# Nanobody side chains at a basic and hydrophobic site on LURP-one-related 7

The site on Arabidopsis thaliana Protein LURP-one-related 7 posed a mixed chemical problem. Leucines and phenylalanines that favor burial lay among lysines and arginines, whose charges are costly to cover without a polar partner.

Target sequence: MADSETPYHPDPEDLRRIPVDLFASKKLPGLSSGDLGFADSSEHLVFILRKSSSSLKSLLDSSGVPLFSISRLHNGVWELHKGDVEKRKDLVLTVKRTSKRFSKTESEVSFAGESSENLVIKGVPFQKSCTIYSQDSIVAQTSLMYKLRQIYVGRSKFRLTIFPGSIDHSLVVAMVAIFLQG

Starting nanobody: ELQLVESGGGLVQAGGSLTVSCAASGFTFDDYAMGWSRQAPGKERELVAGITSGGSTYYADTVKGRFTISRDNAKNTLYLQMNSLKPEDTAMYYCAADQYWDSSGYEYFDYWGQGTQVTVSG

A model of the two together, with the target as the first chain:
């Protein structure tokens, strides 16, 4: 007689982990004109996206320290490097569009120097629609902040939800930034 | 200084076609997401179509299949080809630009042109 093989016992650490929301906005305390900020639910700045040149952008921490540089190549491939745009360090990942059907786009993220699985990003870039998958699991997802005639949902332009997992939040933000531009 | 100048508007019969253009200057055109919004008298501004710096497009349901947005980065020009025009398409059409991906509403664009009038009769 086959019985229930193994009782499901969720890891207590998993049960205490919750998704993190970041809110993208151009108007936040401490944000310079021309920058795009990613803030927590209390409007505390967490990351800053800054244009360095026509083909180069920087992702900075809340103190303005460069974390990554984002560059677009002629063939439409995007590269993410550690460090400042002027002193770029190691290549971290590339993002390449693999499908475009009308408004829907798919892209693949390939990590440099790792044997880990590639990630897939799907969505509608212009509408800020973006979901990042690791195989069958959702790593992160954007939600639109709709503006209703009588009701506004916050001051942010879109919300990025990052689900519990092993991928650094700054890498998730960089991938979203790349996808929504391309 | 960033400038956007629309042209090509006019009077057209229902069922007809029209192309509006937007000439851009004062910035690196390739870096910007671009869009067309429209506003009819007494109505709120409506995002009609958009295109990212990488070329991905968006269309409002009201124009999907009839309108085509395109960009010519060599000429710093944005286009909107409008086919099968209806009287409901009558509006002032505005070109807009945004360096970042904030396009869930037309008022989120950083820069706007002066508009070009499209009037569809019949």
């Amino acid at each position: 007689m086959a019985d229930s093989e193994t009782p499901y016992h969720p890891d207590p650490e998993d049960l205490r982990r919750i998704p993190v929301d970041l809110f993208a906005s151009k108007k936040l305390p401490g944000l310079s004109s021309g920058d795009l900020g990613f803030a927590d639910s209390s409007e505390h700045l967490v990351f800053i996206l800054r244009k360095s040149s026509s083909s180069l952008k920087s992702l900075l921490d809340s103190s303005g320290v460069p974390l990554f540089s984002i560059s677009r190549l002629h063939n439409g491939v995007w590269e993410l490097h550690k460090g400042d745009v002027e002193k770029r360090k190691d290549l971290v990942l590339t993002v390449k569009r693999t499908s475009k059907r009308f408004s829907k786009t798919e892209s693949e993220v390939s990590f440099a120097g790792e044997s880990s699985e590639n990630l897939v990003i799907k969505g509608v870039p212009f509408q800020k629609s973006c979901t990042i998958y690791s195989q069958d699991s959702i790593v992160a997802q954007t939600s639109l902040m709709y503006k209703l005639r009588q009701i506004y949902v916050g001051r942010s332009k879109f919300r990025l939800t990052i689900f519990p997992g092993s991928i650094d939040h700054s890498l998730v933000v960089a991938m979203v930034a790349i996808f929504l531009q391309g | 200084e960033l400038q956007l100048v629309e042209s090509g508007g006019g009077l057209v019969q229902a069922g007809g076609s029209l192309t509006v253009s937007c000439a851009a200057s004062g910035f690196t055109f390739d870096d910007y997401a671009m869009g067309w919004s429209r506003q009819a008298p007494g109505k709120e501004r409506e995002l009609v179509a958009g295109i990212t710096s990488g070329g991905s497009t968006y269309y409002a349901d009201t124009v999907k299949g009839r309108f085509t947005i395109s960009r010519d980065n060599a000429k710093n020009t944005l286009y909107l080809q409008m086919n099968s025009l209806k009287p409901e398409d009558t509006a002032m059409y505005y070109c807009a630009a945004d360096q970042y991906w904030d396009s869930s509403g037309y008022e989120y664009f950083d820069y706007w042109g002066q508009g070009t009038q499209v009037t569809v009769s019949g």

All structures were modeled, so every effect on binding is a prediction rather than a measurement. Numbering is sequential along each chain, with no antibody scheme applied. Each variant was compared with the parent sequence, the best design up to that point.

## The CDR3 aromatics and neighboring loops

Swapping Y100W and W101Y together in CDR3 sent computed binding down. In the parent sequence, Tyr100 hydrogen-bonded to the target backbone at Gly34 and Lys51, while Trp101 occupied a hydrophobic patch that included target Leu36, Leu49, Phe158, Ala177 and Leu180. The variant could not be placed reliably, so the cause was unclear.

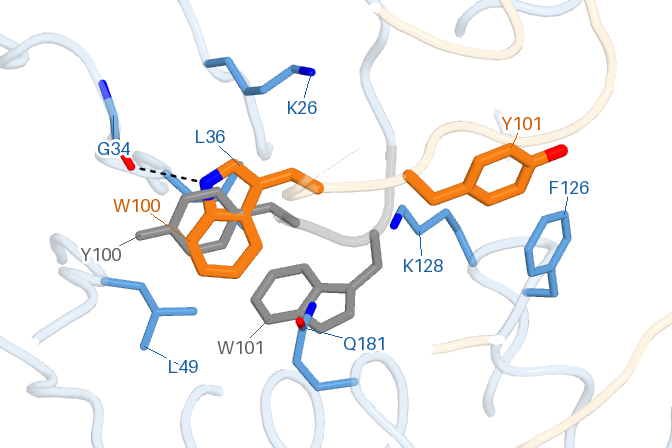
Y100W and W101Y near target Gly34, Leu36 and Lys128, with old side chains gray, new ones orange and target residues blue. In every panel, a dashed line is a polar contact in that particular model; only those that persist from model to model count as bonds in the text.

With G50T, S53W and Y58Q in CDR2 and D102N in CDR3, computed binding dropped sharply. Binder Ser53 had bonded to the backbone of target Gln181, Tyr58 had rested against target Phe126 and Gln127, and Asp102 had touched target Lys26 and Lys157. No dependable pose emerged, and no single swap could be blamed.

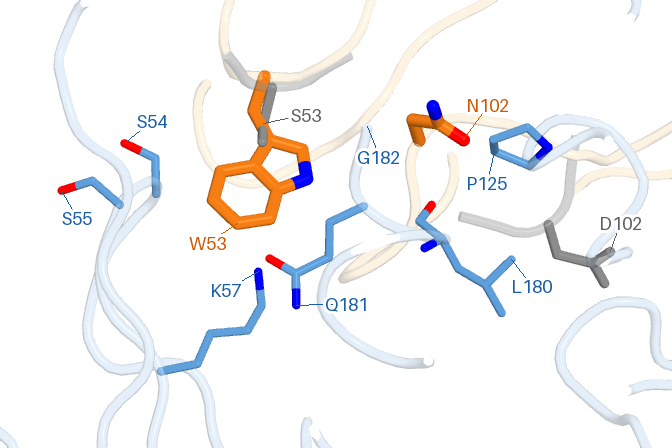
D102N and S53W with target Lys57, Pro125 and Gln181, the old binder overlaid on the new pose.

W101Y alone left computed binding about level, and was not kept. Tyrosine still met target Leu36, Leu49 and Lys128, but lost Phe158, Ala177, Leu180 and Gln181. Tryptophan's full reach thus seemed dispensable, which pointed to Y100W, or the pairing, as the problem in the first variant.

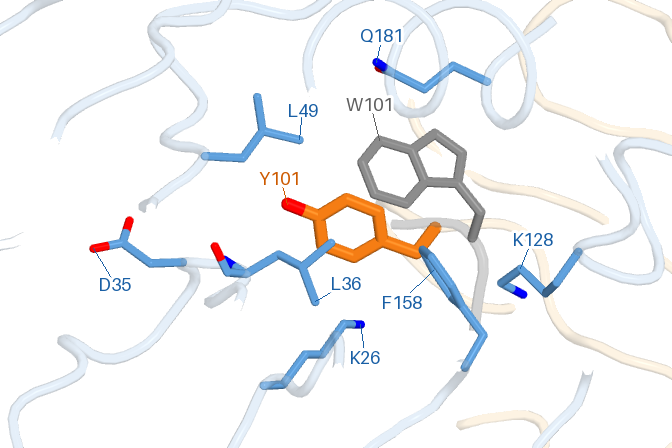
W101Y among target Leu36, Leu49, Lys128 and Phe158.

Computed binding went down when A33T in CDR1 accompanied W101F and Y106W in CDR3. Binder Ala33 had only grazed target Phe126, and Tyr106 had no stable partner, leaving Trp101 as the only major contact altered. Without a trustworthy pose, however, the loss could not be traced to it.

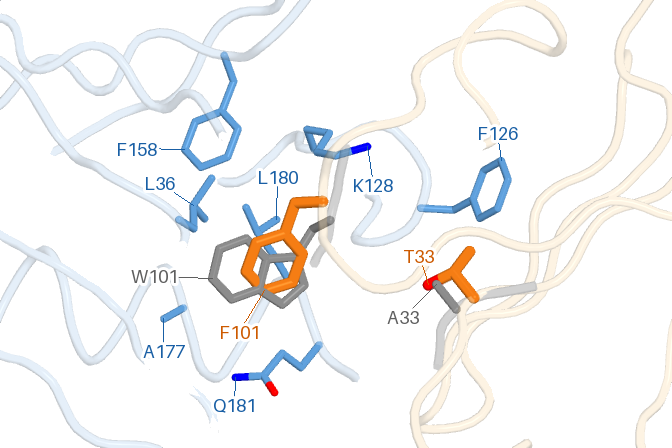
W101F and A33T near target Leu36, Phe126 and Phe158.

The CDR3 combination Y100F, W101Y and Y106W also lowered computed binding. Phenylalanine lacks the hydroxyl that binder Tyr100 could offer the target backbone. That may have contributed, but the variant's placement was too uncertain to tell.

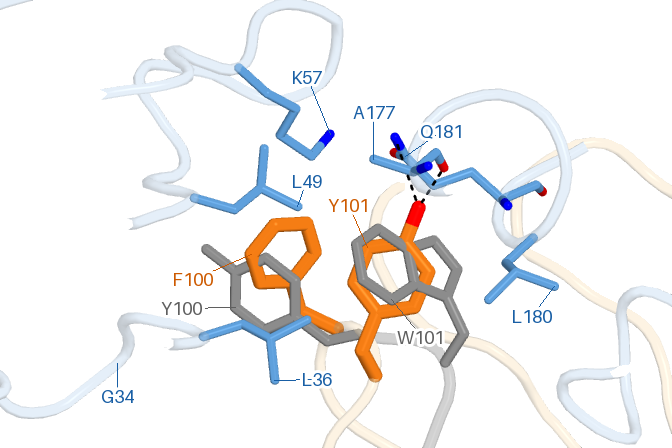
W101Y and Y100F beside target Gly34, Leu36, Leu49 and Leu180.

## CDR3 and the basic rim

The CDR3 swaps W101F, D102G, S103E and Y106W drove computed binding far up, and this variant became the parent sequence. Phe101 covered the same hydrophobic patch as tryptophan, and Gly102 took over the backbone hydrogen bond to target Lys128. Glu103 formed a salt bridge with target Lys26, whereas serine had merely brushed Lys128. Trp106 found no steady partner. Because W101F and Y106W had also appeared in a losing variant, glycine's flexibility or the relocated charge plausibly mattered, though neither was tested alone.

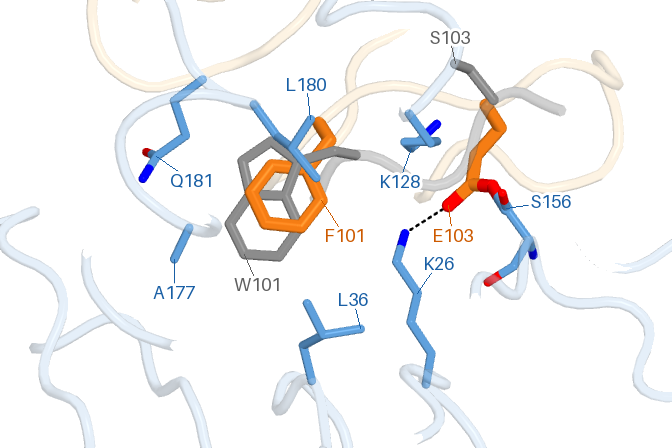
W101F and S103E with target Lys26, Leu36, Lys128 and Ser156.

After the single swap E103T, computed binding fell. Threonine gave up the salt bridge to target Lys26 for a backbone-to-backbone hydrogen bond with target Phe126. Binder Asp30 and Ser53 also lost their bonds to target Arg72, so the cost may have extended beyond CDR3.

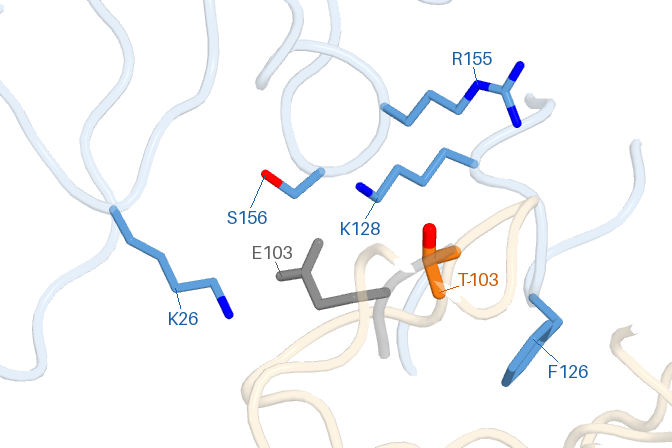
E103T near target Lys26, Phe126 and Ser156.

G50L in CDR2, with F101W and E103Y, took computed binding steeply down. The swaps removed the acid facing target Lys26, enlarged the ring on the hydrophobic patch and added bulk where binder Gly50 had skimmed target Phe126. Crowding was conceivable, but there was no reliable pose to confirm it.

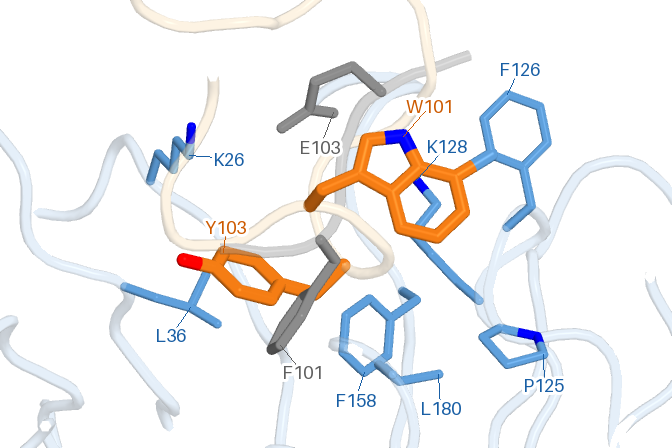
F101W and E103Y among target Lys26, Leu36, Phe126 and Phe158.

Computed binding rose with G35A in CDR1, S53E in CDR2 and Y100W in CDR3, and all three were carried forward. Where Ser53 had hydrogen-bonded to target Arg72, Glu53 formed salt bridges with both Arg72 and Lys57, a natural match for this basic edge. Trp100 kept the bond to the target's Gly34 backbone and spread onto its Lys26, Arg50 and Lys51, whose long side chains can cushion a broad ring. Ala35 made only glancing contact with target Phe126. The gain belonged to the group, and the earlier loss involving Y100W suggested that its value depended on its neighbors.

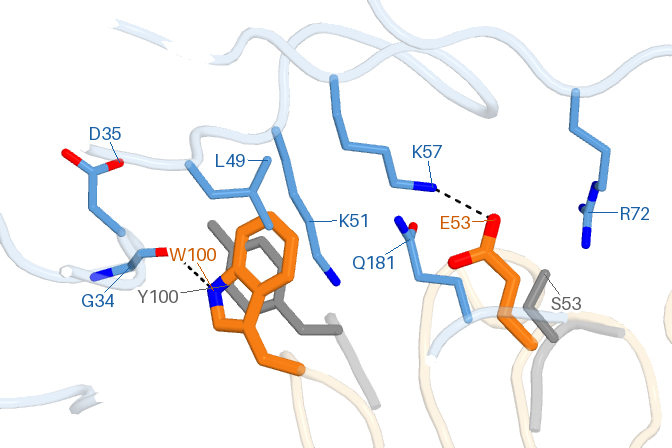
Y100W and S53E beside target Gly34, Lys51, Lys57 and Arg72.

F27R in CDR1, with E103T and E107Q in CDR3, nudged computed binding up, giving a new parent sequence. Thr103 traded salt bridges with target Lys26 and Lys157 for the backbone bond to Phe126. Binder positions 27 and 107 had no lasting target contact before or after. Elsewhere, binder Asp31 gained a salt bridge with target Lys51, and binder Leu47 settled against Phe126. Since E103T alone had hurt an earlier parent, the contacts did not readily explain this slight gain.

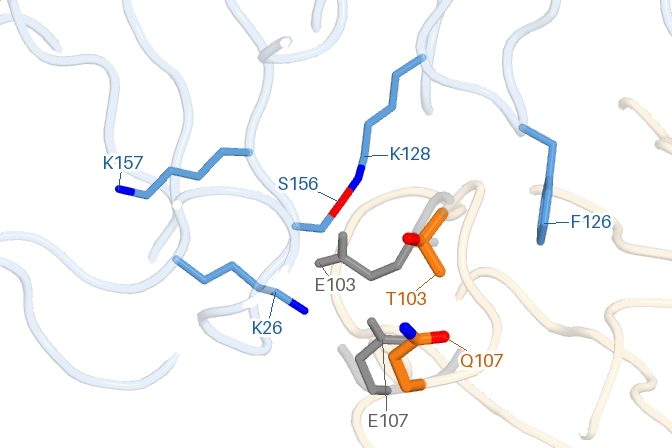
E103T and E107Q with target Lys26, Phe126 and Lys157.

## The middle of CDR3 and the framework edge

T103S and S104Y made little difference to computed binding. Binder Ser103 lacked threonine's backbone bond to target Phe126, and Tyr104 made no stable contact where serine had grazed target Leu144. The added ring apparently had nothing to cover, and the parent sequence stayed.

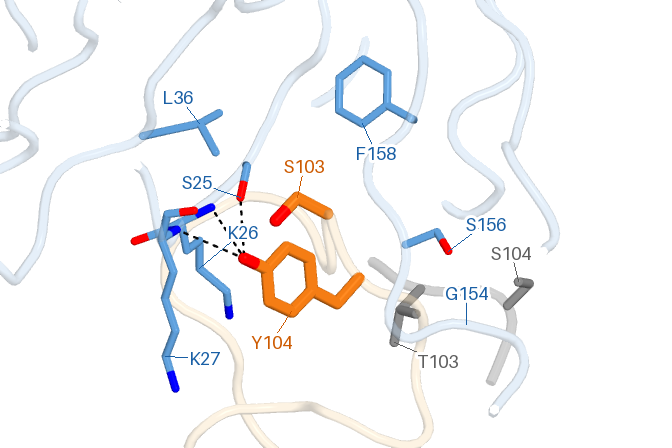
S104Y and T103S with target Lys26, Gly154 and Ser156, the old binder overlaid on the new pose.

Computed binding likewise held steady for T103S with S104A, and neither was kept. Binder Ser103 now bonded to the target backbone at Arg155 instead of Phe126, while Ala104 touched the target only lightly. New CDR3 contacts with target Tyr152 may have offset those that binder Thr52 lost with target Pro125 and Phe126.

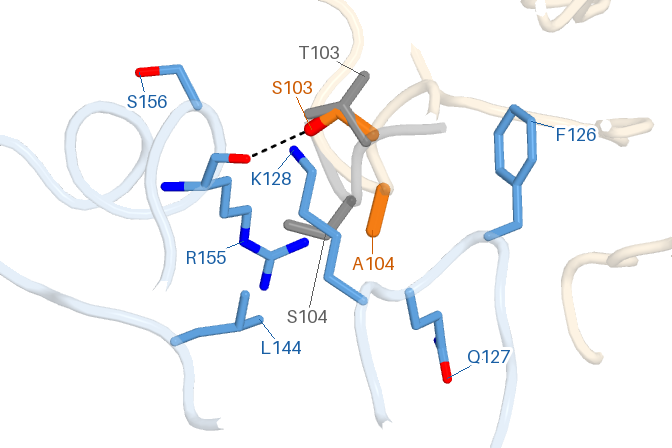
T103S and S104A near target Phe126, Leu144 and Arg155.

The framework swap K64R left computed binding essentially unchanged and was not adopted. Arginine reached target Phe102, which lysine had not steadily contacted in this parent. Binder Glu53, however, lost its salt bridges to target Lys57 and Arg72, possibly canceling any benefit.

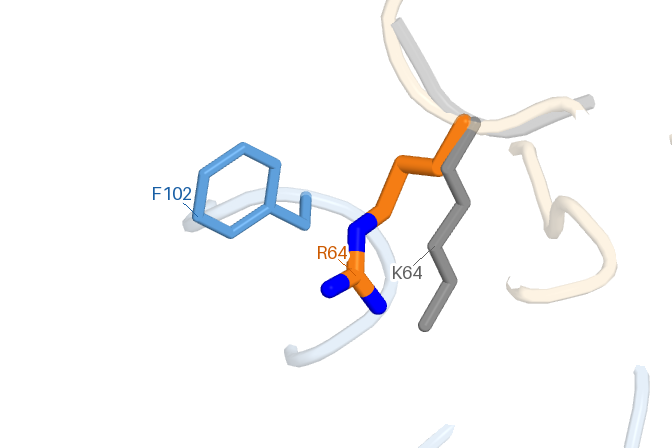
K64R beside target Phe102.

With T103D in CDR3, computed binding stayed about where it was, and threonine was retained. Aspartate replaced the backbone bond to target Phe126 with a salt bridge to Lys128 and a hydrogen bond to Ser156. Meanwhile, binder Thr52 lost its bond to target Gln181, and Phe101 lost contact with target Ala177, suggesting an even exchange.

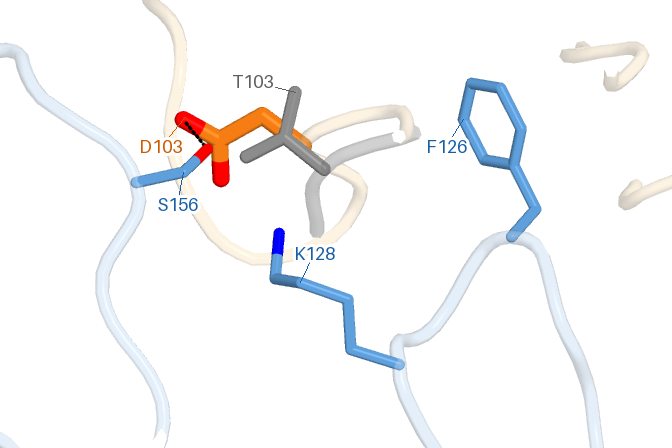
T103D among target Phe126, Lys128 and Ser156.

## The whole interface

The best design carried F27R, G35A, S53E, Y100W, W101F, D102G, S103T, Y106W and E107Q. Its computed binding was far above that of the start, and its interface was modeled with confidence.

Final nanobody: ELQLVESGGGLVQAGGSLTVSCAASGRTFDDYAMAWSRQAPGKERELVAGITEGGSTYYADTVKGRFTISRDNAKNTLYLQMNSLKPEDTAMYYCAADQWFGTSGWQYFDYWGQGTQVTVSG

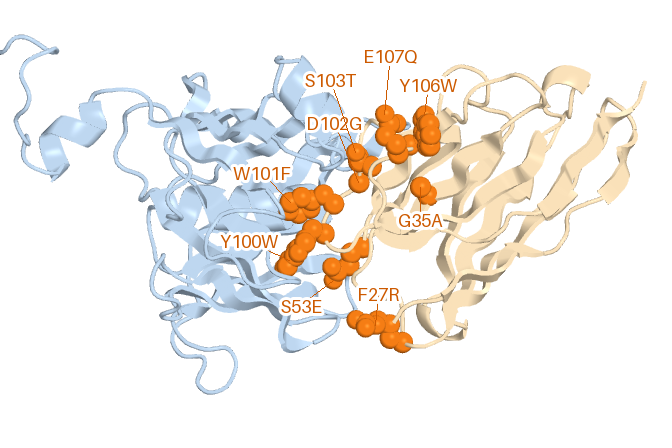
The final complex, with the target pale blue, the binder pale orange and side chains that differ from the start as orange spheres.

The predictions favored an aromatic core flanked by acids. In the binder, that meant a broad ring at 100 against target Leu49 and Lys51, and another ring at 101 on the Leu36 and Phe158 patch, where phenylalanine sufficed alongside a flexible Gly102. Binder Asp31 paired with target Lys51, Glu53 with target Lys57 and Arg72, and Asp98 and Asp110 with target Lys26. Binder Leu47, Thr52, Tyr58 and Phe109 enclosed target Phe126.

Binder position 103 accepted several small polar residues in the final background, while extra bulk at 104 or arginine at 64 brought no evident benefit. The predictions most disfavored combinations that enlarged Gly50 and put a bulky aromatic at 53 or 103. Every gain came from grouped swaps, so they favored keeping those groups together over relying on any one member.